The target is a sigma 54-interacting transcriptional regulator from Bacillus, possibly just one domain of it. The site in question combines a strand, a helix and the loop that joins them, and the binder is a nanobody.

Target sequence: MAKQFTKNDQPVLITGEIGTGKSRFAQEMAHSFAAQASMKYIYCPIVDEVTLQEAFTHAANHVLYLDEVSAFSIPMQHQVIRFLEDSPATKIIASSSLSLEAMSVSSSFLPELFYRLNVLHIP

Starting nanobody: EVQLVESGGGLVQTGDSLRLSCAASGSTDDLYIMAWFRQAPGKQRELVARVTFYGTTLYADFAKVRFTISRDTAKQTVYLQMSSLRPEDTAVYYCAVQAPAGPYWGQGTQVTVSS

Predicted structure:
């Protein structure tokens, strides 16, 4: 499974309740993808707009792992959308223990970001 | 795996300053964020401050004025300079790093501020 997701630049979305092993799964995939590149781990609940911009500015030659991406504010979600548009070659792996689809319905998560991340979905 | 060793805690009086240090060792290649948390008796652990590899900081509201976080990336060490200490700052202070295998915590260092 992990090998089939490591050869392209498409985002990967990993979902599941806390404690279901999704972080370990993400690490395995990122290490497989990033054999020559470093992974930059971003725990979204403790990251603000300035820190997210810093991470994006230094993203070259990294795989970005956005852990618990549901924690991003709407402005930060727009930052991610712009980064995906500006840097399509950078591999992004995102995780969420909350349903991003449900949050899109309730306007807590941008539908555009959900659809951009939900290209290679791992439940 | 990352091991974290905190130092610099102790008993001080109200108004004193302390500098905490935390050295990280082991698999430290990709430590982007290093942080200080604290836990007072009977309370939940709370973020004090964190700093990125490039120096960008974030502080809890209670820490913004009196505390300064800094980092020596060559030594993989994070510091917390605490000034104008108050009795309510009494807590065990923990160093933390956020890494793909999960957060790593030190054993903590006690800071006690007497009246």

Every structure and every change in binding described here comes from computation, with nothing measured at the bench. Residues are numbered sequentially along each chain, not by an antibody scheme.

At the start, the binder's CDR1 sets Tyr32 against the target's helix and Ile33 against its loop. CDR2 meets the loop and helix through Arg50, Thr52, Tyr54, Thr56 and Leu58, while Gln98 and Pro100 of CDR3 lie along the strand. Each variant is built on, and compared with, the best design so far, called the incumbent.

The first variant carries Q98N, and the prediction places it above the starting design. In CDR3, Gln98 rests against the target's Tyr41, Tyr43 and Ile46. Asparagine has the same amide on a shorter stem and packs only against Tyr41. The binder's Ile33, Thr56 and Pro100 also give up some packing, so the contacts do not explain the gain. Q98N is carried forward.

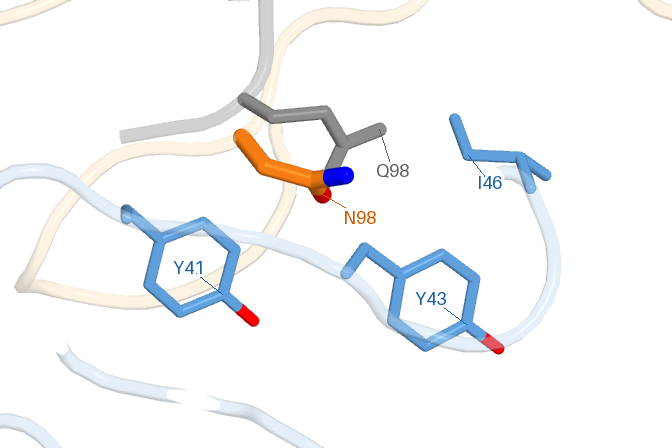
Q98N is shown with the old side chain in gray, the new one in orange, and the target's Tyr41, Tyr43 and Ile46 in blue. Throughout, dashed lines are the polar contacts of just the one model drawn; the discussion ignores those that don't recur across predictions.

The expected effect of D30E, Y32L, Y54K and P100K on affinity is strongly detrimental. The variant cannot be placed reliably on the target, so only the old contacts offer clues. Binder Tyr32 lies against the target's Lys40 and Ala55 and hydrogen-bonds to Glu54 and the Ala55 backbone. Leucine has no polar group to offer there, and the new lysines replace rings that pack against the target. Any of these changes could contribute.

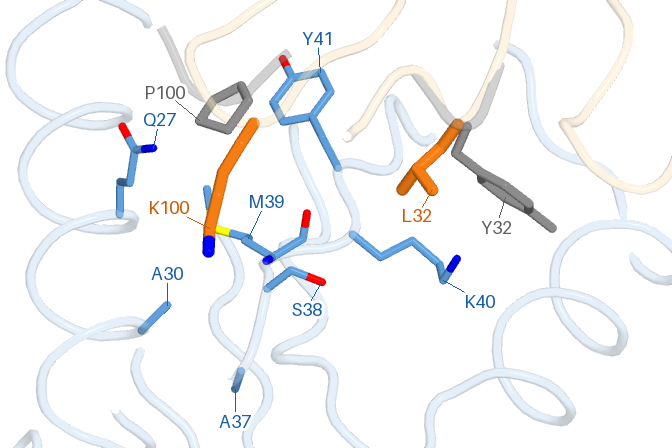
Y32L and P100K are laid onto the incumbent's pose near target Gln27, Met39, Lys40 and Tyr41.

Computationally, the binder carrying Y32W, I33V, L58K and P100S binds far less favorably than the incumbent. No dependable pose emerges. Besides replacing Tyr32, the variant shortens Ile33 beside the target's loop, and removes Leu58 from target Asp48 and Pro100 from target Gln27 and Met39. This variant alone cannot tell us which change matters.

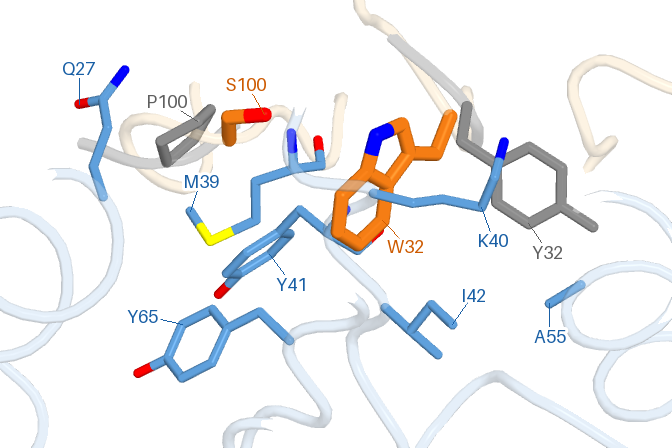
Y32W and P100S are overlaid on the incumbent's pose, with target Gln27, Lys40, Tyr41 and Ala55.

Y32W alone is predicted to fall far below the incumbent. Again there is no trustworthy pose, so this one edit is enough to upset the modelled interface. Tryptophan is aromatic too, but it is larger and lacks the tyrosine hydroxyl. As the binder currently sits, it may be unable to reproduce the fit of Tyr32 among target Lys40, Glu54 and Ala55.

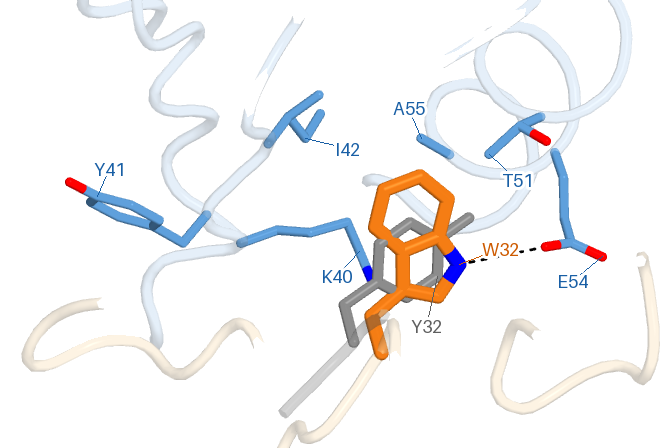
Y32W appears with target Lys40, Tyr41, Ile42, Thr51, Glu54 and Ala55.

For Y32N, T56V, L58H and A99Q, the computed effect on affinity is severely detrimental, and the binder's position becomes uncertain. Asparagine gives up the ring of Tyr32, while valine lacks the hydroxyl with which Thr56 can bond to target Glu54. Those are plausible costs, though the edits beside target Asp48 and Tyr41, at binder positions 58 and 99, may share the blame.

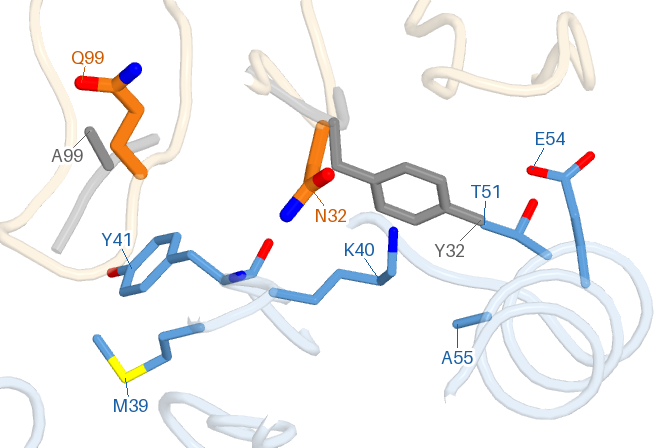
Y32N and A99Q are placed on the incumbent's pose beside target Lys40, Tyr41, Glu54 and Ala55.

With N98T, the binder is modelled to bind comparably to the incumbent. Threonine leans on target Tyr41 just as asparagine does, and binder Ile33 regains its packing with target Ile46. Either small polar residue seems adequate here, and Asn98 stays.

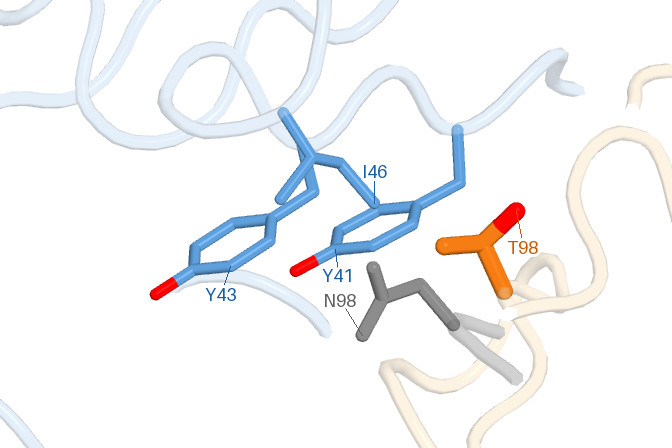
N98T is shown with target Tyr41, Tyr43 and Ile46.

The prediction puts T56N with N98M level with the incumbent. The hydrogen bond from binder position 56 moves from target Glu54 to Thr51. The long, flexible methionine reaches target Tyr43 and Ile46 as well as Tyr41, and binder Pro100 returns to Tyr41. Broader contact does not guarantee better predicted binding, and neither edit is kept.

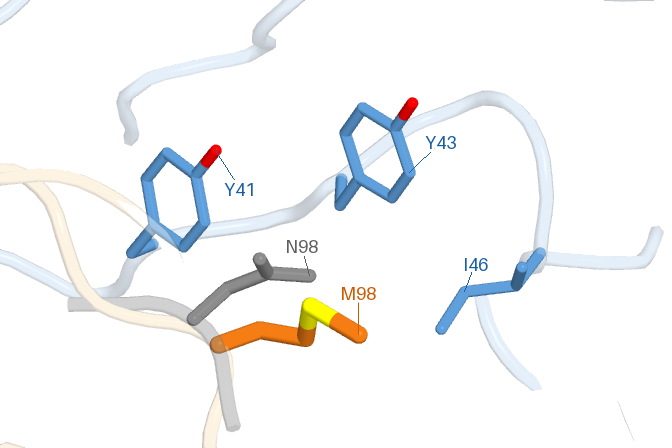
N98M is shown with target Tyr41, Tyr43 and Ile46.

A101D is expected to be detrimental to affinity. In CDR3, Ala101 only grazes target Ser23, and aspartate does little more, brushing Ser23 and Gln27 while binder Pro100 gains packing with target Tyr41. The contacts give no clear cause, though a carboxylate may pay for shedding water without finding a good partner.

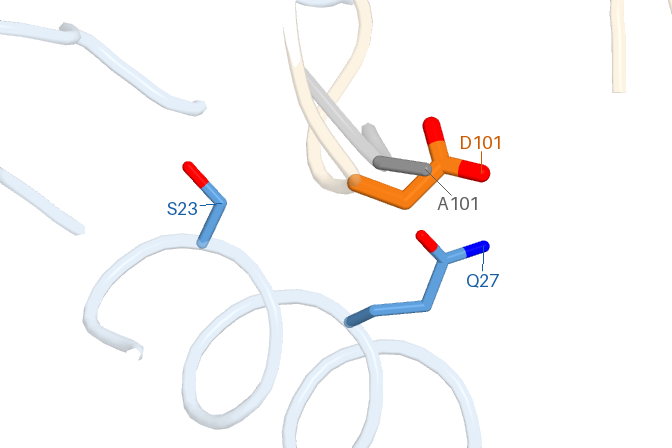
A101D appears beside target Ser23 and Gln27.

Computationally, the binder carrying P103L binds more favorably than the incumbent. Pro103 in CDR3 hardly reaches target Tyr41, whereas leucine settles against Tyr43. A branched hydrocarbon suits an aromatic ring, and this apparently outweighs the loss of packing between binder Pro100 and target Met39. P103L joins Q98N in the incumbent.

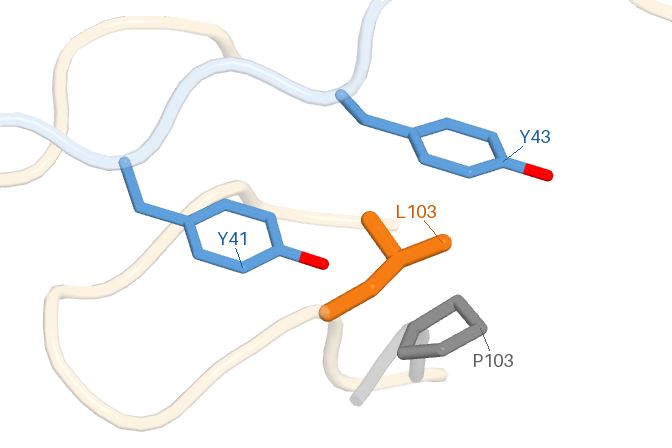
P103L is shown with target Tyr41 and Tyr43.

The variant with Y32T, R50K, A99E and G102F is predicted to land far below the incumbent, with no reliable pose. Binder Arg50 forms a salt bridge with target Asp48 and hydrogen-bonds to Thr51 and the Ile46 backbone. Lysine keeps the charge but lacks the broad guanidinium group that supports such a network. The Tyr32 ring also disappears, and CDR3 gains charge and bulk, so no single cause can be assigned.

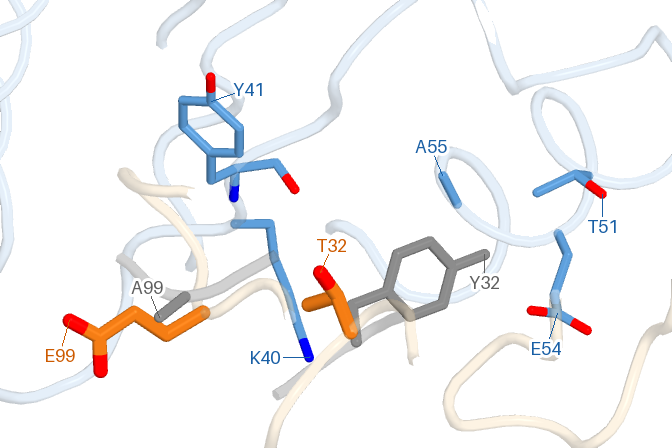
Y32T and A99E are laid onto the incumbent's pose near target Lys40, Tyr41, Glu54 and Ala55.

The modelled effect of Y54N with G102L on affinity is detrimental. Binder Tyr54 lies against the target's Glu54 and His58, but asparagine merely skims Glu54, and Leu102 adds only glancing contact with target Gln27 and Tyr41. The binder shifts, gaining some packing on the loop and strand while its Tyr32 lets go of target Ala55. A looser hold on the helix may account for the decline.

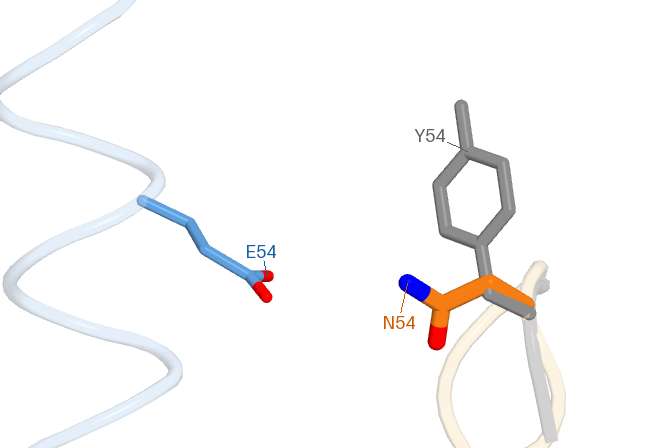
Y54N is shown near target Glu54, with the old binder laid onto the new pose.

With Y54R and P100S, the binder is computed to bind more favorably than the incumbent. Arg54 trades the tyrosine's contacts for a salt bridge with target Glu54 and packing against Val50. Ser100 makes a backbone-to-backbone hydrogen bond with target Tyr41, which proline only brushed. Unlike proline, serine has a backbone NH available for pairing with a strand.

The pose also moves. Binder Tyr32 releases target Glu54 and Ala55, Ile33 meets target Ile46 and Val47, and framework Phe37 reaches Ile46. The two edits share the credit, and both are carried forward.

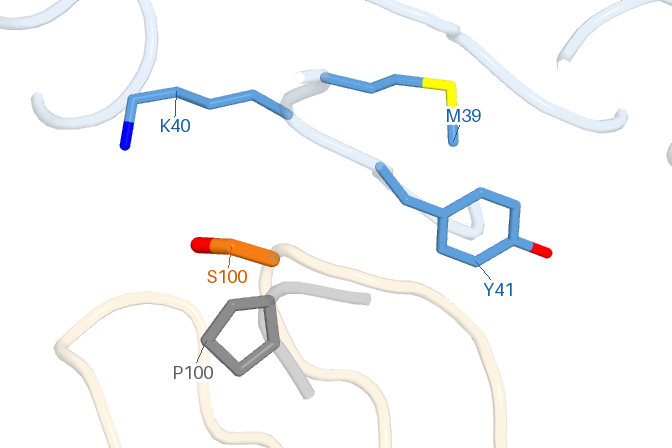
P100S is shown with target Met39, Lys40 and Tyr41, with the old binder laid onto the new pose.

The prediction for L31W is level with the incumbent. Leu31 in CDR1 touches target Lys40 and Ala55, and tryptophan retains only Ala55. Elsewhere, polar contacts appear, including a salt bridge from binder Arg50 to target Asp48, while packing against target Tyr41, Val47 and Val50 is reduced. The changes may cancel out, and Leu31 stays.

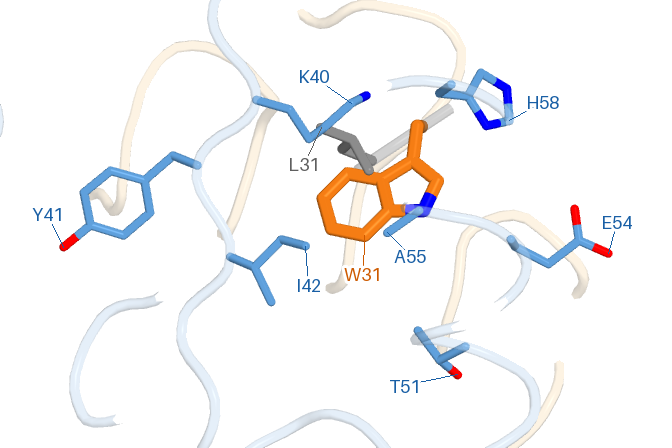
L31W appears near target Lys40, Glu54, Ala55 and His58, with the old binder overlaid on the new pose.

L103D is expected to be highly detrimental to affinity. Binder Leu103 now sits against both Tyr41 and Tyr43 of the target, and with aspartate no credible pose is found. The two side chains are similar in shape, which points to chemistry as the cause: a charged group that prefers water is a poor cover for aromatic rings.

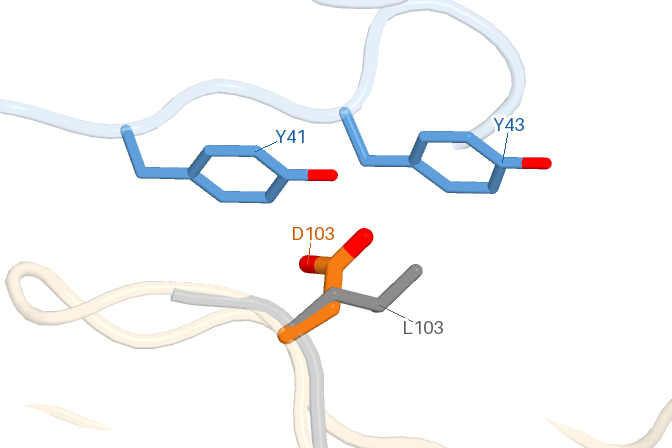
L103D is laid onto the incumbent's pose beside target Tyr41 and Tyr43.

Computationally, the binder carrying D30E, L31E, A35I and T56Y binds about as well as the incumbent. Binder Asp30 sits near the like charge of target Glu54, and Leu31 contacts target Lys40 and Ala55. Neither new glutamate holds a contact, so a likely repulsion and some packing vanish together. Ile35 reaches target Ile46 more fully than alanine, while Tyr56 stays marginal. None of these edits is kept.

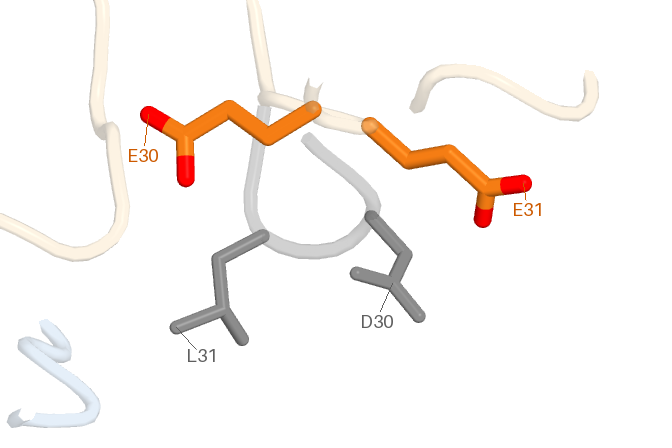
L31E and D30E are shown with the old binder laid onto the new pose and no target residue close enough to draw.

The prediction places R54Y with A99T below the incumbent. Tyrosine returns to target Glu54 and His58, giving up the salt bridge and Val50, while Thr99, like alanine, scarcely meets target Tyr41. The pose shifts so that binder Tyr32 re-engages the helix, but Ile33 and Phe37 leave the target's loop. This suggests that position 54 influences how the binder sits, although A99T could play a part.

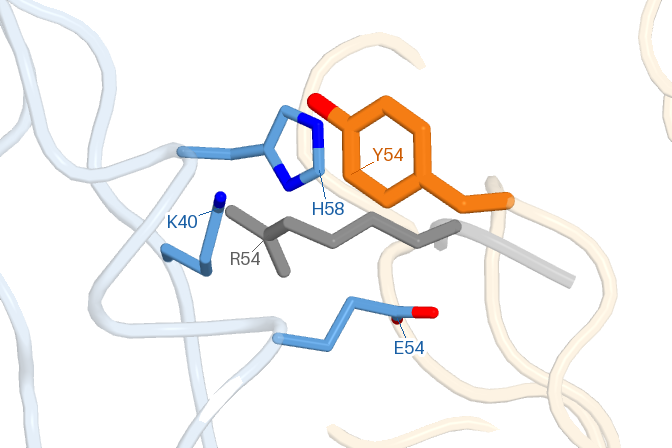
R54Y appears with target Lys40, Glu54 and His58, with the old binder overlaid on the new pose.

The computed effect of Y32W, I33V, L58K and G102A on affinity is beneficial. Tyr32 has no lasting contact in the incumbent, whereas Trp32 spans target Ile42 on the strand and Thr51, Ala55 and His58 on the helix. Val33 keeps target Ile46 but loses Val47, Lys58 holds no contact, and Ala102 only brushes target Tyr41. Binder Arg54 loses its salt bridge. All four edits are carried forward.

Tryptophan makes the most visible new contacts, but its contribution is not isolated. The same edit was very costly earlier, both alone and alongside I33V, L58K and P100S. The intervening change of pose may have made room for the larger ring, so a rejected edit can be worth revisiting once its surroundings change.

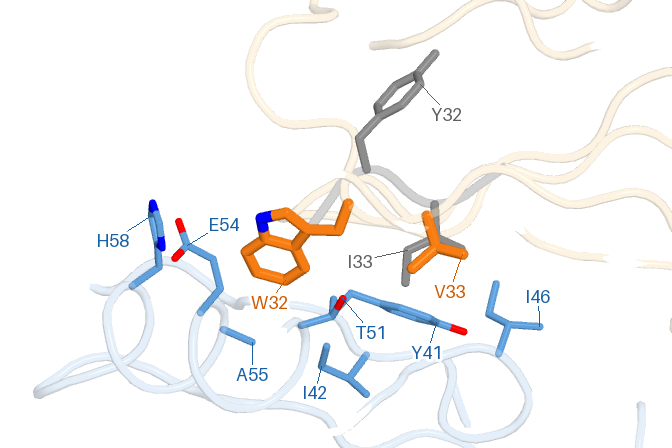
Y32W and I33V are shown with target Ile42, Ile46, Thr51, Ala55 and His58.

With R54N, the binder is modelled to bind comparably to the incumbent. Arg54, already without its salt bridge, rests on target Val50, which the shorter asparagine only just reaches. That packing seems to contribute little in this setting, and Arg54 stays.

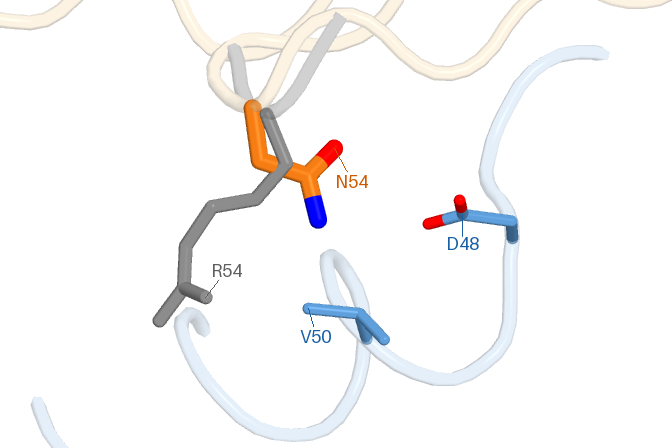
R54N appears beside target Asp48 and Val50.

The best design overall carries Y32W, I33V, Y54R, L58K, Q98N, P100S, G102A and P103L. It is predicted to bind far better than the starting nanobody, and its interface is modelled with confidence.

Final nanobody: EVQLVESGGGLVQTGDSLRLSCAASGSTDDLWVMAWFRQAPGKQRELVARVTFRGTTKYADFAKVRFTISRDTAKQTVYLQMSSLRPEDTAVYYCAVNASAALYWGQGTQVTVSS

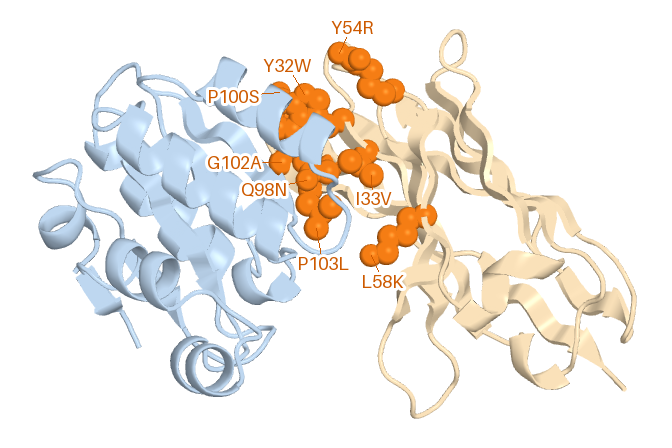
The whole final complex shows the target in pale blue and the binder in pale orange, with side chains that differ from the start as orange spheres.

Against this target, the predictions favor a binder that engages the strand, loop and helix together. Along the strand, they favor hydrogen bonds to the target's backbone, from binder Asn98 to Tyr41 and Tyr43 and from the Ser100 backbone to Tyr41, with a hydrophobic residue such as Leu103 covering those tyrosines. In the loop, target Ile46 is surrounded by the binder's nonpolar Val33 and Phe37 and by Arg50, which also bonds to its backbone. On the helix, aromatic residues carry the interface: binder Trp32 bridges across to the strand, and Phe53 lies against target Thr51 and Glu54. In this final arrangement, binder position 54 accepts either arginine or asparagine.

The predictions disfavor aspartate at binder position 101 and especially at 103. They also argue against replacing Tyr32 while it is still hydrogen-bonded to the helix, and favor tryptophan there only in a design whose pose has already released the tyrosine.